# Redesigning a nanobody against a winged helix-turn-helix domain

The target is the ArnR1-like winged helix-turn-helix domain-containing protein from Chloroflexota, and the binder is a nanobody; residues are numbered sequentially along each chain, not by an antibody scheme.

Target sequence: MRLRDAHKALLIALQAGSRLQVHRDLDGAKIYQLHALGDATSQELPAAMVMYLERHGLIESNLKFPAATFLLTDKGVQLAAQLSGSSRTPMGPRNFSE

Starting nanobody, the first incumbent: QVQLQESGGGLVQPGGSLRLSCAASGRTSSTYAMSWFRQAPGKEREFVATALGSDGRTFYADSVQGRFTVSRDNAKNTVYLQMNSLKPEDTAVYYCAITIVTANLKLTSYWGQGTQVTVSS

Predicted complex (target, then binder):
Amino acid sequence: MRLRDAHKALLIALQAGSRLQVHRDLDGAKIYQLHALGDATSQELPAAMVMYLERHGLIESNLKFPAATFLLTDKGVQLAAQLSGSSRTPMGPRNFSE
Amino acid sequence: QVQLQESGGGLVQPGGSLRLSCAASGRTSSTYAMSWFRQAPGKEREFVATALGSDGRTFYADSVQGRFTVSRDNAKNTVYLQMNSLKPEDTAVYYCAITIVTANLKLTSYWGQGTQVTVSS
């Protein structure tokens, strides 16, 4: 399994408490929205990104209606923890963008 | 925007207990997840535990599951890590962190200065 930077960022965001929800529009198409902590707005994510993580067992749907939330699996938590721990983050209060 | 200060570290014998605190100040929210990481000398920083603010879920690294418990006091903007059955392998500097994501999946992290935990006979 190979993860792009955006996949890694999404896993870390979910570990940090962001919520990933899926809705269906009137045509039945899935719309994936990430509700980030500390940001009043949401951002729409590509379906392919979400499906890749789900297909590899890193996230799973809670299957709620009319909107489901994606949760980290145990495998997903472990991988997010490894990604967070391996970051070259300087010690102390700092902002990081990647 | 957010300042984090850890405390409660010290020297303890194997099998002992410690309770770490992480006080958040500045522009904080009870919905922010707070995480504990640790770094032993010569090793990479590793994840320990997370307390989600949004739904109360907690997550633990396998190495501490069943021994450590994370909890929050929202009135004090403080998260705690209760560490029981400590082992020499738990010796490390422990850090509290908040990571938030902004538009375009950009990550912003805030870290405390760390508190030393030493487990030795």

Every structure and every verdict on binding below was computed, not measured at the bench.

## L52H and S109R

Together, L52H and S109R appeared detrimental to predicted binding, by a plain margin. In the incumbent, the binder's L52, in CDR2, lightly touched the target's Q15, A16 and G17, while S109, in CDR3, brushed R94 and F96. The variant had no reliably placed interface, so its new contacts can't be read. One plausible problem is charge: R109 brought a positive side chain close to the target's R94, also positive. The starting design stayed the incumbent.

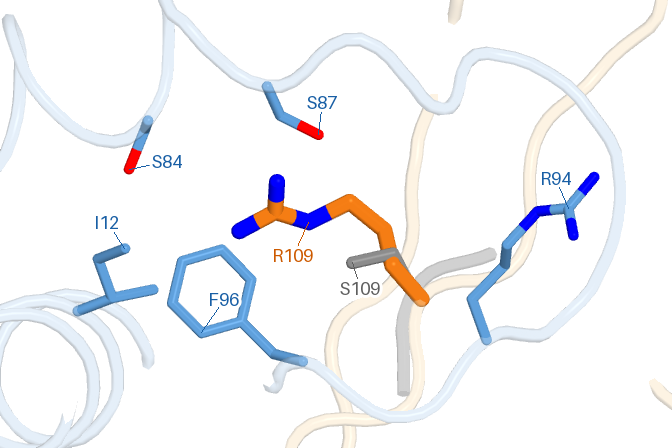
Close-up of S109R, with the old side chain in gray, the new one in orange and target residues including R94 and F96 in blue. Each close-up shows one of several predicted models, with close polar atoms joined by dashes; the discussion ignores those that don't recur across predictions.

## Y32F and T50R

The predicted effect of Y32F plus T50R, judged against the incumbent, was a plain reduction. Y32, in CDR1, had rested against the target's L37, and T50, in CDR2, had grazed Q15. The model could not settle where the variant sat. F32 kept the aromatic ring, so the long, charged R50 may have been the harder replacement to accommodate, though the two were not separated. The incumbent was unchanged.

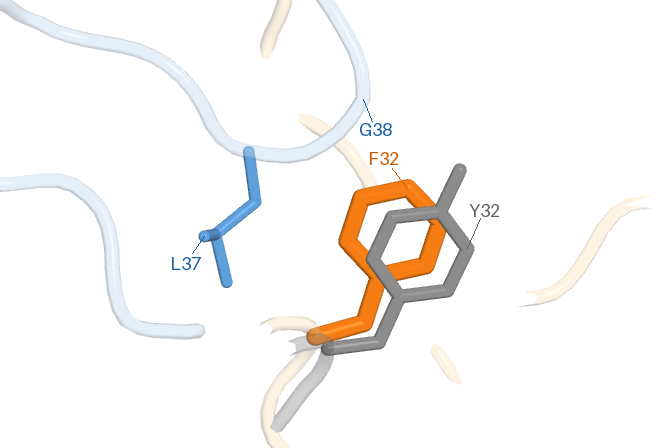
Close-up of Y32F, laid onto the earlier design's pose, with the target's L37 and G38.

## T31V, L52R, A103N and N104S

With these four replacements, the binder's predicted hold on the target was looser, again plainly. T31 in CDR1 had lightly touched the target's L37, and L52 in CDR2 had skimmed Q15, A16 and G17. In CDR3, A103 sat near D39 and Q43, while N104 hydrogen-bonded to Q43 through its own backbone. No dependable interface emerged for the variant. L52R may have hurt by putting a charge where a greasy side chain had been, beside A16 and G17. The starting design carried on.

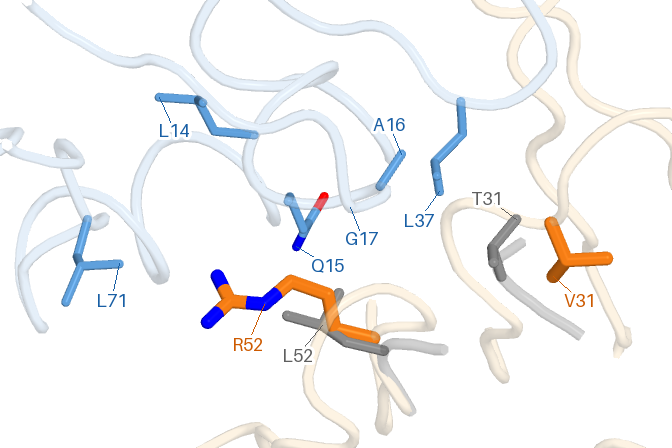
Close-up of L52R and T31V, laid onto the earlier design's pose, with target residues including Q15, A16, G17 and L37.

## F59M, T102V, N104L and T108Y

Of the two, the incumbent was predicted to be the better binder, by a plain margin. Its F59, in CDR2, lay against the target's V77. In CDR3, T102 and N104 each made a backbone hydrogen bond to Q43, and T108 lightly touched N95 and F96. The variant's placement was too uncertain to show which of these survived. M59 is still greasy but lacks an aromatic ring, which may have mattered against V77. The incumbent was kept.

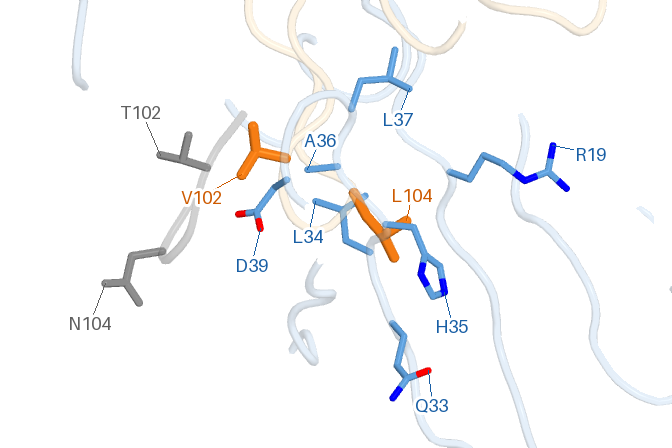
Close-up of N104L and T102V, laid onto the earlier design's pose, with target residues including L34, A36, L37 and D39.

## S54P and L105F

Given S54P and L105F, the model expected plainly diminished binding. S54, in CDR2, only grazed the target's G17. L105, in CDR3, did more: its side chain nestled among A6, L45 and M49, and its backbone hydrogen-bonded to Q43. No trustworthy pose was found for the variant. Phenylalanine is bulkier than leucine and may have fitted poorly among those residues, although S54P could also have contributed. The starting design remained the incumbent.

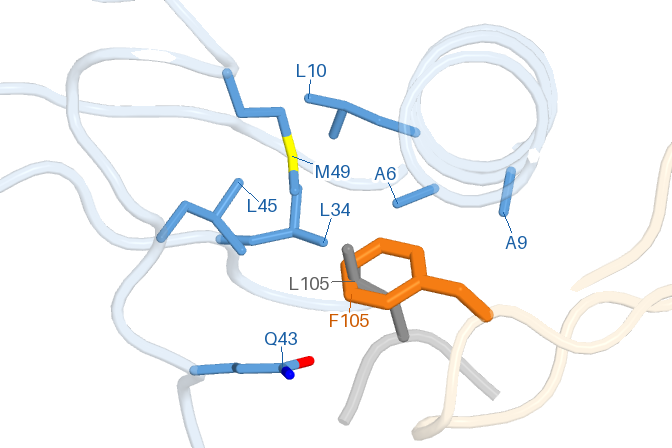
Close-up of L105F, with target residues including A6, L45 and M49.

## A33N, T99D, K106H and S109W

This set of replacements appeared plainly detrimental to predicted binding. A33 in CDR1 and T99 in CDR3 both sat against the target's A16. K106 had no lasting contact with the target, and S109 touched R94 and F96 lightly. The variant's interface could not be resolved with confidence. N33 and D99 both put more polar groups beside A16, a possible cost, but four changes at once leave the blame shared. The incumbent stood.

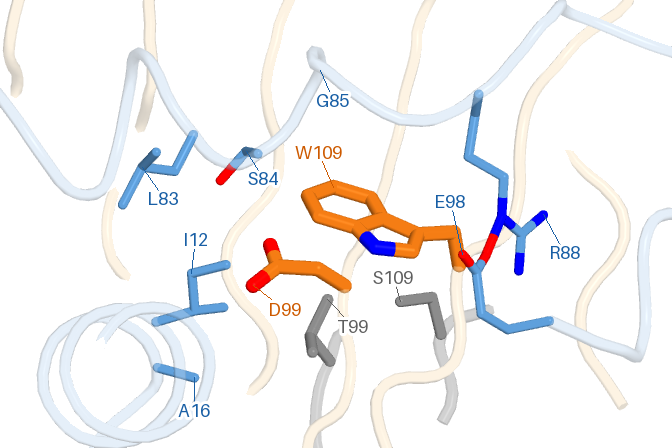
Close-up of S109W and T99D, with target residues including A16, S84, R88 and E98.

## Y32M, F59Y and T108D

The predicted effect of these three replacements, judged against the incumbent, was a plain improvement. M32 touched the target's L37 and G38 only lightly, where Y32 had made firmer contact with L37. Y59 stayed against V77, as F59 had. D108 had no lasting partner, whereas T108 had brushed N95 and F96, and V101 lost its contact with A36. These contacts do not explain the gain, and no single replacement can claim it. The variant became the incumbent, carrying M32, Y59 and D108.

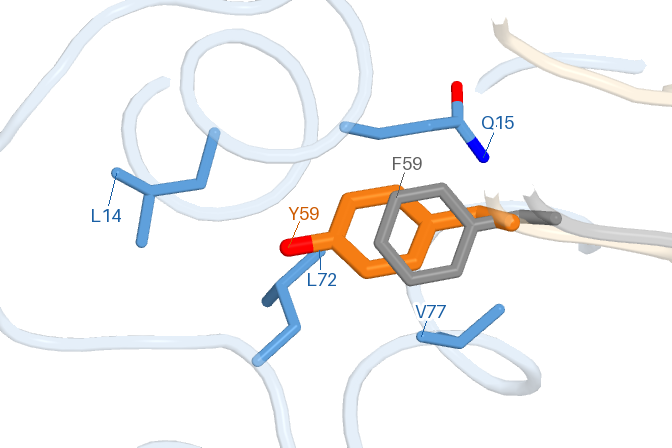
Close-up of F59Y, with the target's L14, Q15, L72 and V77.

## L52I, R57Y, T99F and I100N

With these replacements, the predicted hold on the target was far looser. In the new incumbent, L52 grazed the target's Q15 and G17, R57 in CDR2 brushed L71, T99 sat against A16, and I100 in CDR3 lightly touched L37. The variant gave no clear picture of what replaced them. F99 is much larger than threonine and may have crowded the surface around A16, but the other three changes could equally have done damage. The incumbent was untouched.

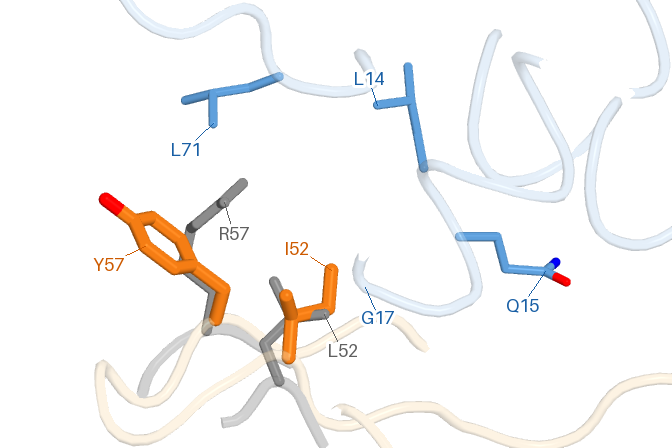
Close-up of R57Y and L52I, laid onto the earlier design's pose, with the target's L14, Q15, G17 and L71.

## T50F and T99H

Of the two, the incumbent was again the better predicted binder, by a plain margin. This time the variant's contacts could be read. F50 lay firmly against the target's Q15, which T50 had only grazed. H99 gave up A16 for I12 and S84, and the whole binding pose shifted. Those local contacts look no poorer than the old ones, so they do not explain the loss; the shift may have cost something elsewhere. Both threonines were retained.

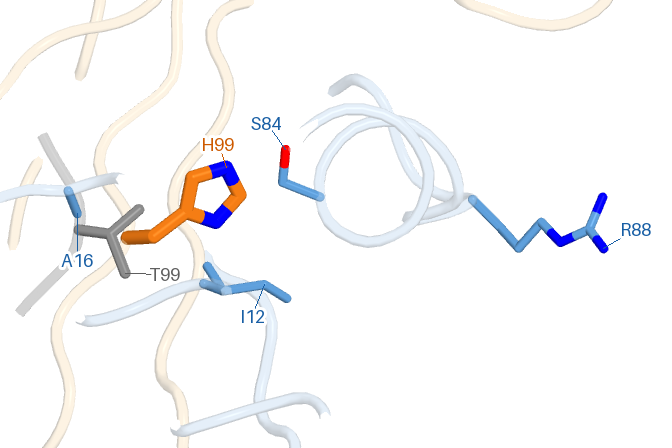
Close-up of T99H, with the target's I12, A16, S84 and R88.

## Y59F, T99V, I100M and D108Y

Given these four replacements, the model expected greatly diminished binding. Y59 had lain against the target's V77, T99 against A16, and I100 close to L37, while D108 had no lasting contact. No reliable arrangement was found for the variant. Y59F restored the starting residue at that position, but it did so alongside three other changes. The contacts do not show which was responsible, or why the drop was so large. The incumbent continued.

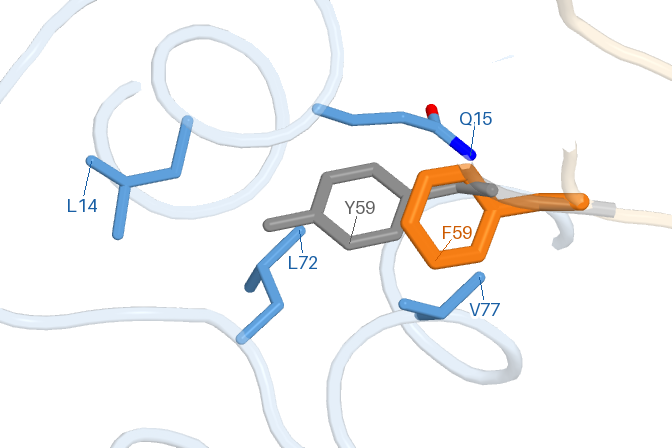
Close-up of Y59F, with the target's L14, Q15, L72 and V77.

## T31N and R57I

T31N and R57I together appeared beneficial to predicted binding, and the gain was large. N31 lost the contact T31 had made with the target's L37. In exchange, I57 settled against L71, which R57 had merely brushed. Elsewhere, L52 now rested on G17, and the Y59 side chain hydrogen-bonded to the backbone of L72. A greasy isoleucine probably suits a leucine neighbor better than a charged arginine does, though T31N was not tested separately. The variant became the incumbent, with N31 and I57.

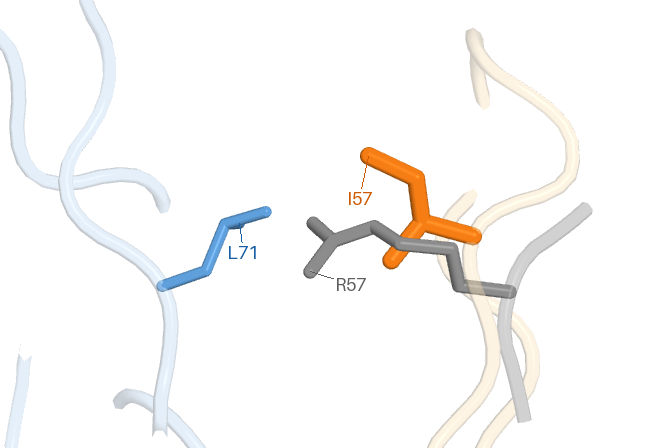
Close-up of R57I, with the target's L71.

## S54Y, I100K, A103G and S109D

The predicted effect of this set, judged against the incumbent, was a further plain improvement. Y54 reached the target's R19, T69 and L71, where S54 had no lasting contact. K100 kept L37, added G38 and F96, and its side chain hydrogen-bonded to the backbone of S97. G103 touched Q43 as lightly as A103 had.

D109 changed most. It formed a salt bridge with R88, its side chain hydrogen-bonded to both the backbone and side chain of T89, and its own backbone bonded to R94. The binder's V2 also gained contact with F96, including a backbone-to-backbone hydrogen bond, and F37 gained R88, while L105 lost A6. Opposite charges at D109 and R88 offer a likely reason for part of the gain, but the credit is shared. All four replacements were carried forward.

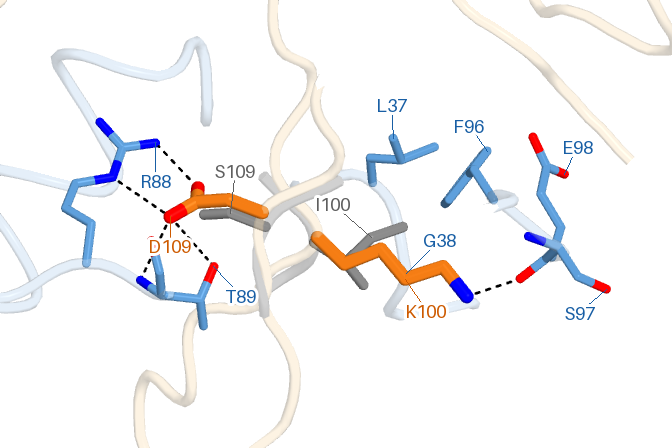
Close-up of S109D and I100K, with target residues including L37, R88, T89, F96 and S97.

## V101L and Y110V

With V101L and Y110V, the predicted hold on the target was far looser. V101, in CDR3, had packed against the target's A13 and A36 and shared a backbone-to-backbone hydrogen bond with L37. L101 kept A36 and gained L34, but lost A13 and that bond. Y110 had covered R94, N95 and F96; V110 touched none of them steadily. V2 also lost F96, and M32 lost L37. The smaller, non-aromatic V110 probably could not replace tyrosine's contacts, although V101L may have contributed too. The incumbent held its place.

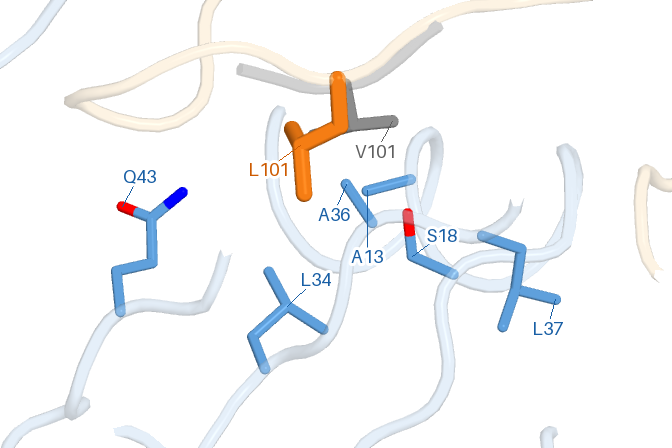
Close-up of V101L, with target residues including A13, L34, A36 and L37.

## S35T, D55T, Y59W and V101I

Of the two, the incumbent was the better predicted binder by a wide margin. Its D55, in CDR2, formed a salt bridge with the target's R19. Y59 lay against Q15, L72 and V77 while its side chain hydrogen-bonded to the backbone of L72. V101 held A13, A36 and L37 as before, and S35 lightly touched Q15 and A16. The variant had no well-defined interface. Uncharged T55 could not have kept the salt bridge, a likely cost, but not one isolated here. No replacement was adopted.

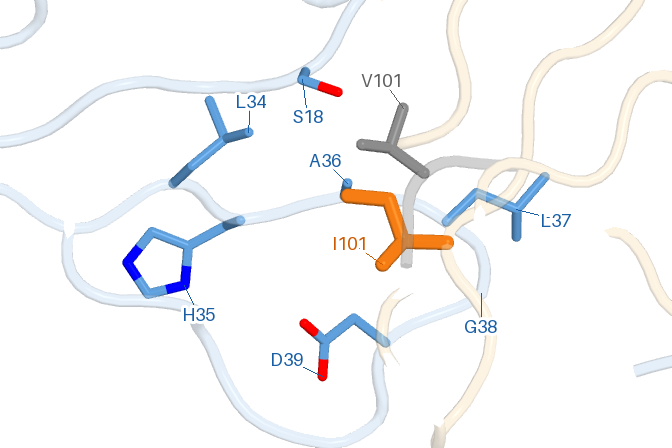
Close-up of V101I, laid onto the earlier design's pose, with target residues including L34, A36, L37 and G38.

## Y54R, I98V, L105G and D109E

Given these replacements, the model expected greatly diminished binding. Y54 had rested on the target's R19, T69 and L71, and I98, in CDR3, on L37 and F96. L105 was surrounded by A9, L10, L45 and M49, and D109 held R88, T89 and R94. None of the variant's contacts could be assigned reliably. Glycine has no side chain to fill the space L105 occupied, which may account for some of the loss. The incumbent was retained.

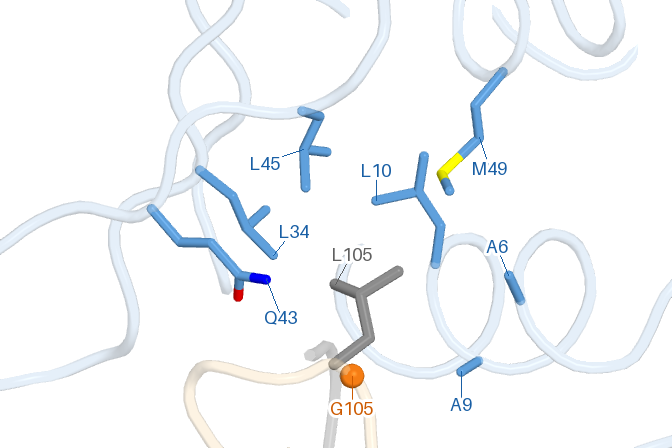
Close-up of L105G, with target residues including A9, L10, L45 and M49.

## G103A and D108T

G103A and D108T together appeared strongly detrimental to predicted binding. G103 had only light contact with the target's Q43. D108, by this stage, formed a salt bridge with R94. The variant's pose was again unreliable. Threonine carries no charge and could not have maintained that bridge, making D108T a reasonable suspect, but G103A was not ruled out. The incumbent kept both G103 and D108.

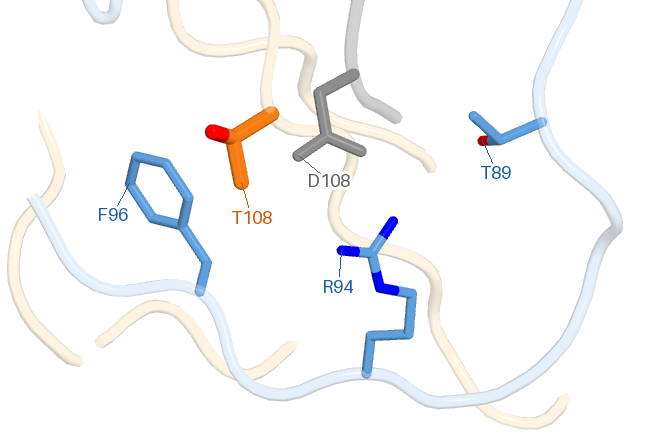
Close-up of D108T, laid onto the earlier design's pose, with the target's T89, R94 and F96.

## D55G, T102D, D108Q and D109G

The predicted effect of these four replacements, judged against the incumbent, was a large reduction. G55 lost the salt bridge to the target's R19, and Q108 lost the one to R94, keeping only a light touch on F96. G109 lost the salt bridge to R88 and the hydrogen bonds to T89 and R94, leaving faint contacts with M91, G92, P93 and F96. D102 no longer made T102's backbone hydrogen bond to Q43. V2 also lost F96, and F37 lost R88. Removing three acids that faced three arginines probably explains much of the fall, though their shares cannot be separated. The incumbent was not replaced.

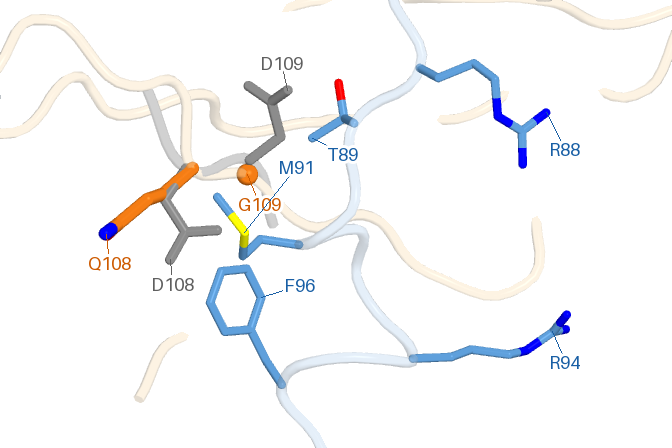
Close-up of D109G and D108Q, with the target's R88, T89, M91, R94 and F96.

## The best design

The best predicted binder was the variant that introduced S54Y, I100K, A103G and S109D, built on the earlier Y32M, F59Y, T108D, T31N and R57I. It was predicted to bind far better than the starting nanobody.

Final sequence: QVQLQESGGGLVQPGGSLRLSCAASGRTSSNMAMSWFRQAPGKEREFVATALGYDGITYYADSVQGRFTVSRDNAKNTVYLQMNSLKPEDTAVYYCAITKVTGNLKLDDYWGQGTQVTVSS

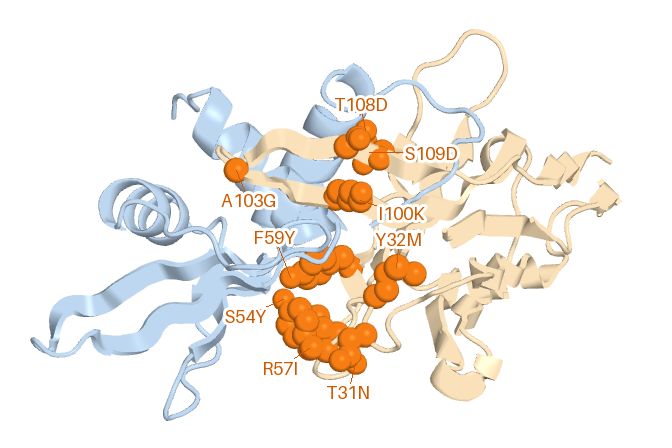
The whole final complex, with the target in pale blue, the binder in pale orange and the side chains that differ from the start shown as orange spheres.

## What this target wants from a binder

The predictions favor acids opposite the target's arginines: D55 facing R19, D108 facing R94, and D109 facing R88. Variants that removed these charges fell sharply, always with other changes alongside. D109E also sat in a losing set, so charge alone may not be enough at 109. Arginine at 52, 54 or 109 appeared only in losing variants, a reason for caution about adding positive charge there. K100 shows that a positive side chain can be accepted elsewhere.

In CDR2, the predictions favor Y54 across R19, T69 and L71, greasy I57 against L71, and Y59 over Q15, L72 and V77. At 59, methionine, phenylalanine and tryptophan all came in losing sets, although phenylalanine was also the starting residue.

In CDR3, they favor keeping L105 among A9, L10, L45 and M49: both the bulkier phenylalanine and the empty glycine came in losing sets. V101 beside A13 and A36, and Y110 over R94, N95 and F96, also look worth preserving. T99, near A16, is best left alone, since aspartate, phenylalanine, histidine and valine all accompanied losses.

No replacement was tested alone, so these are preferences to check one position at a time, not settled rules.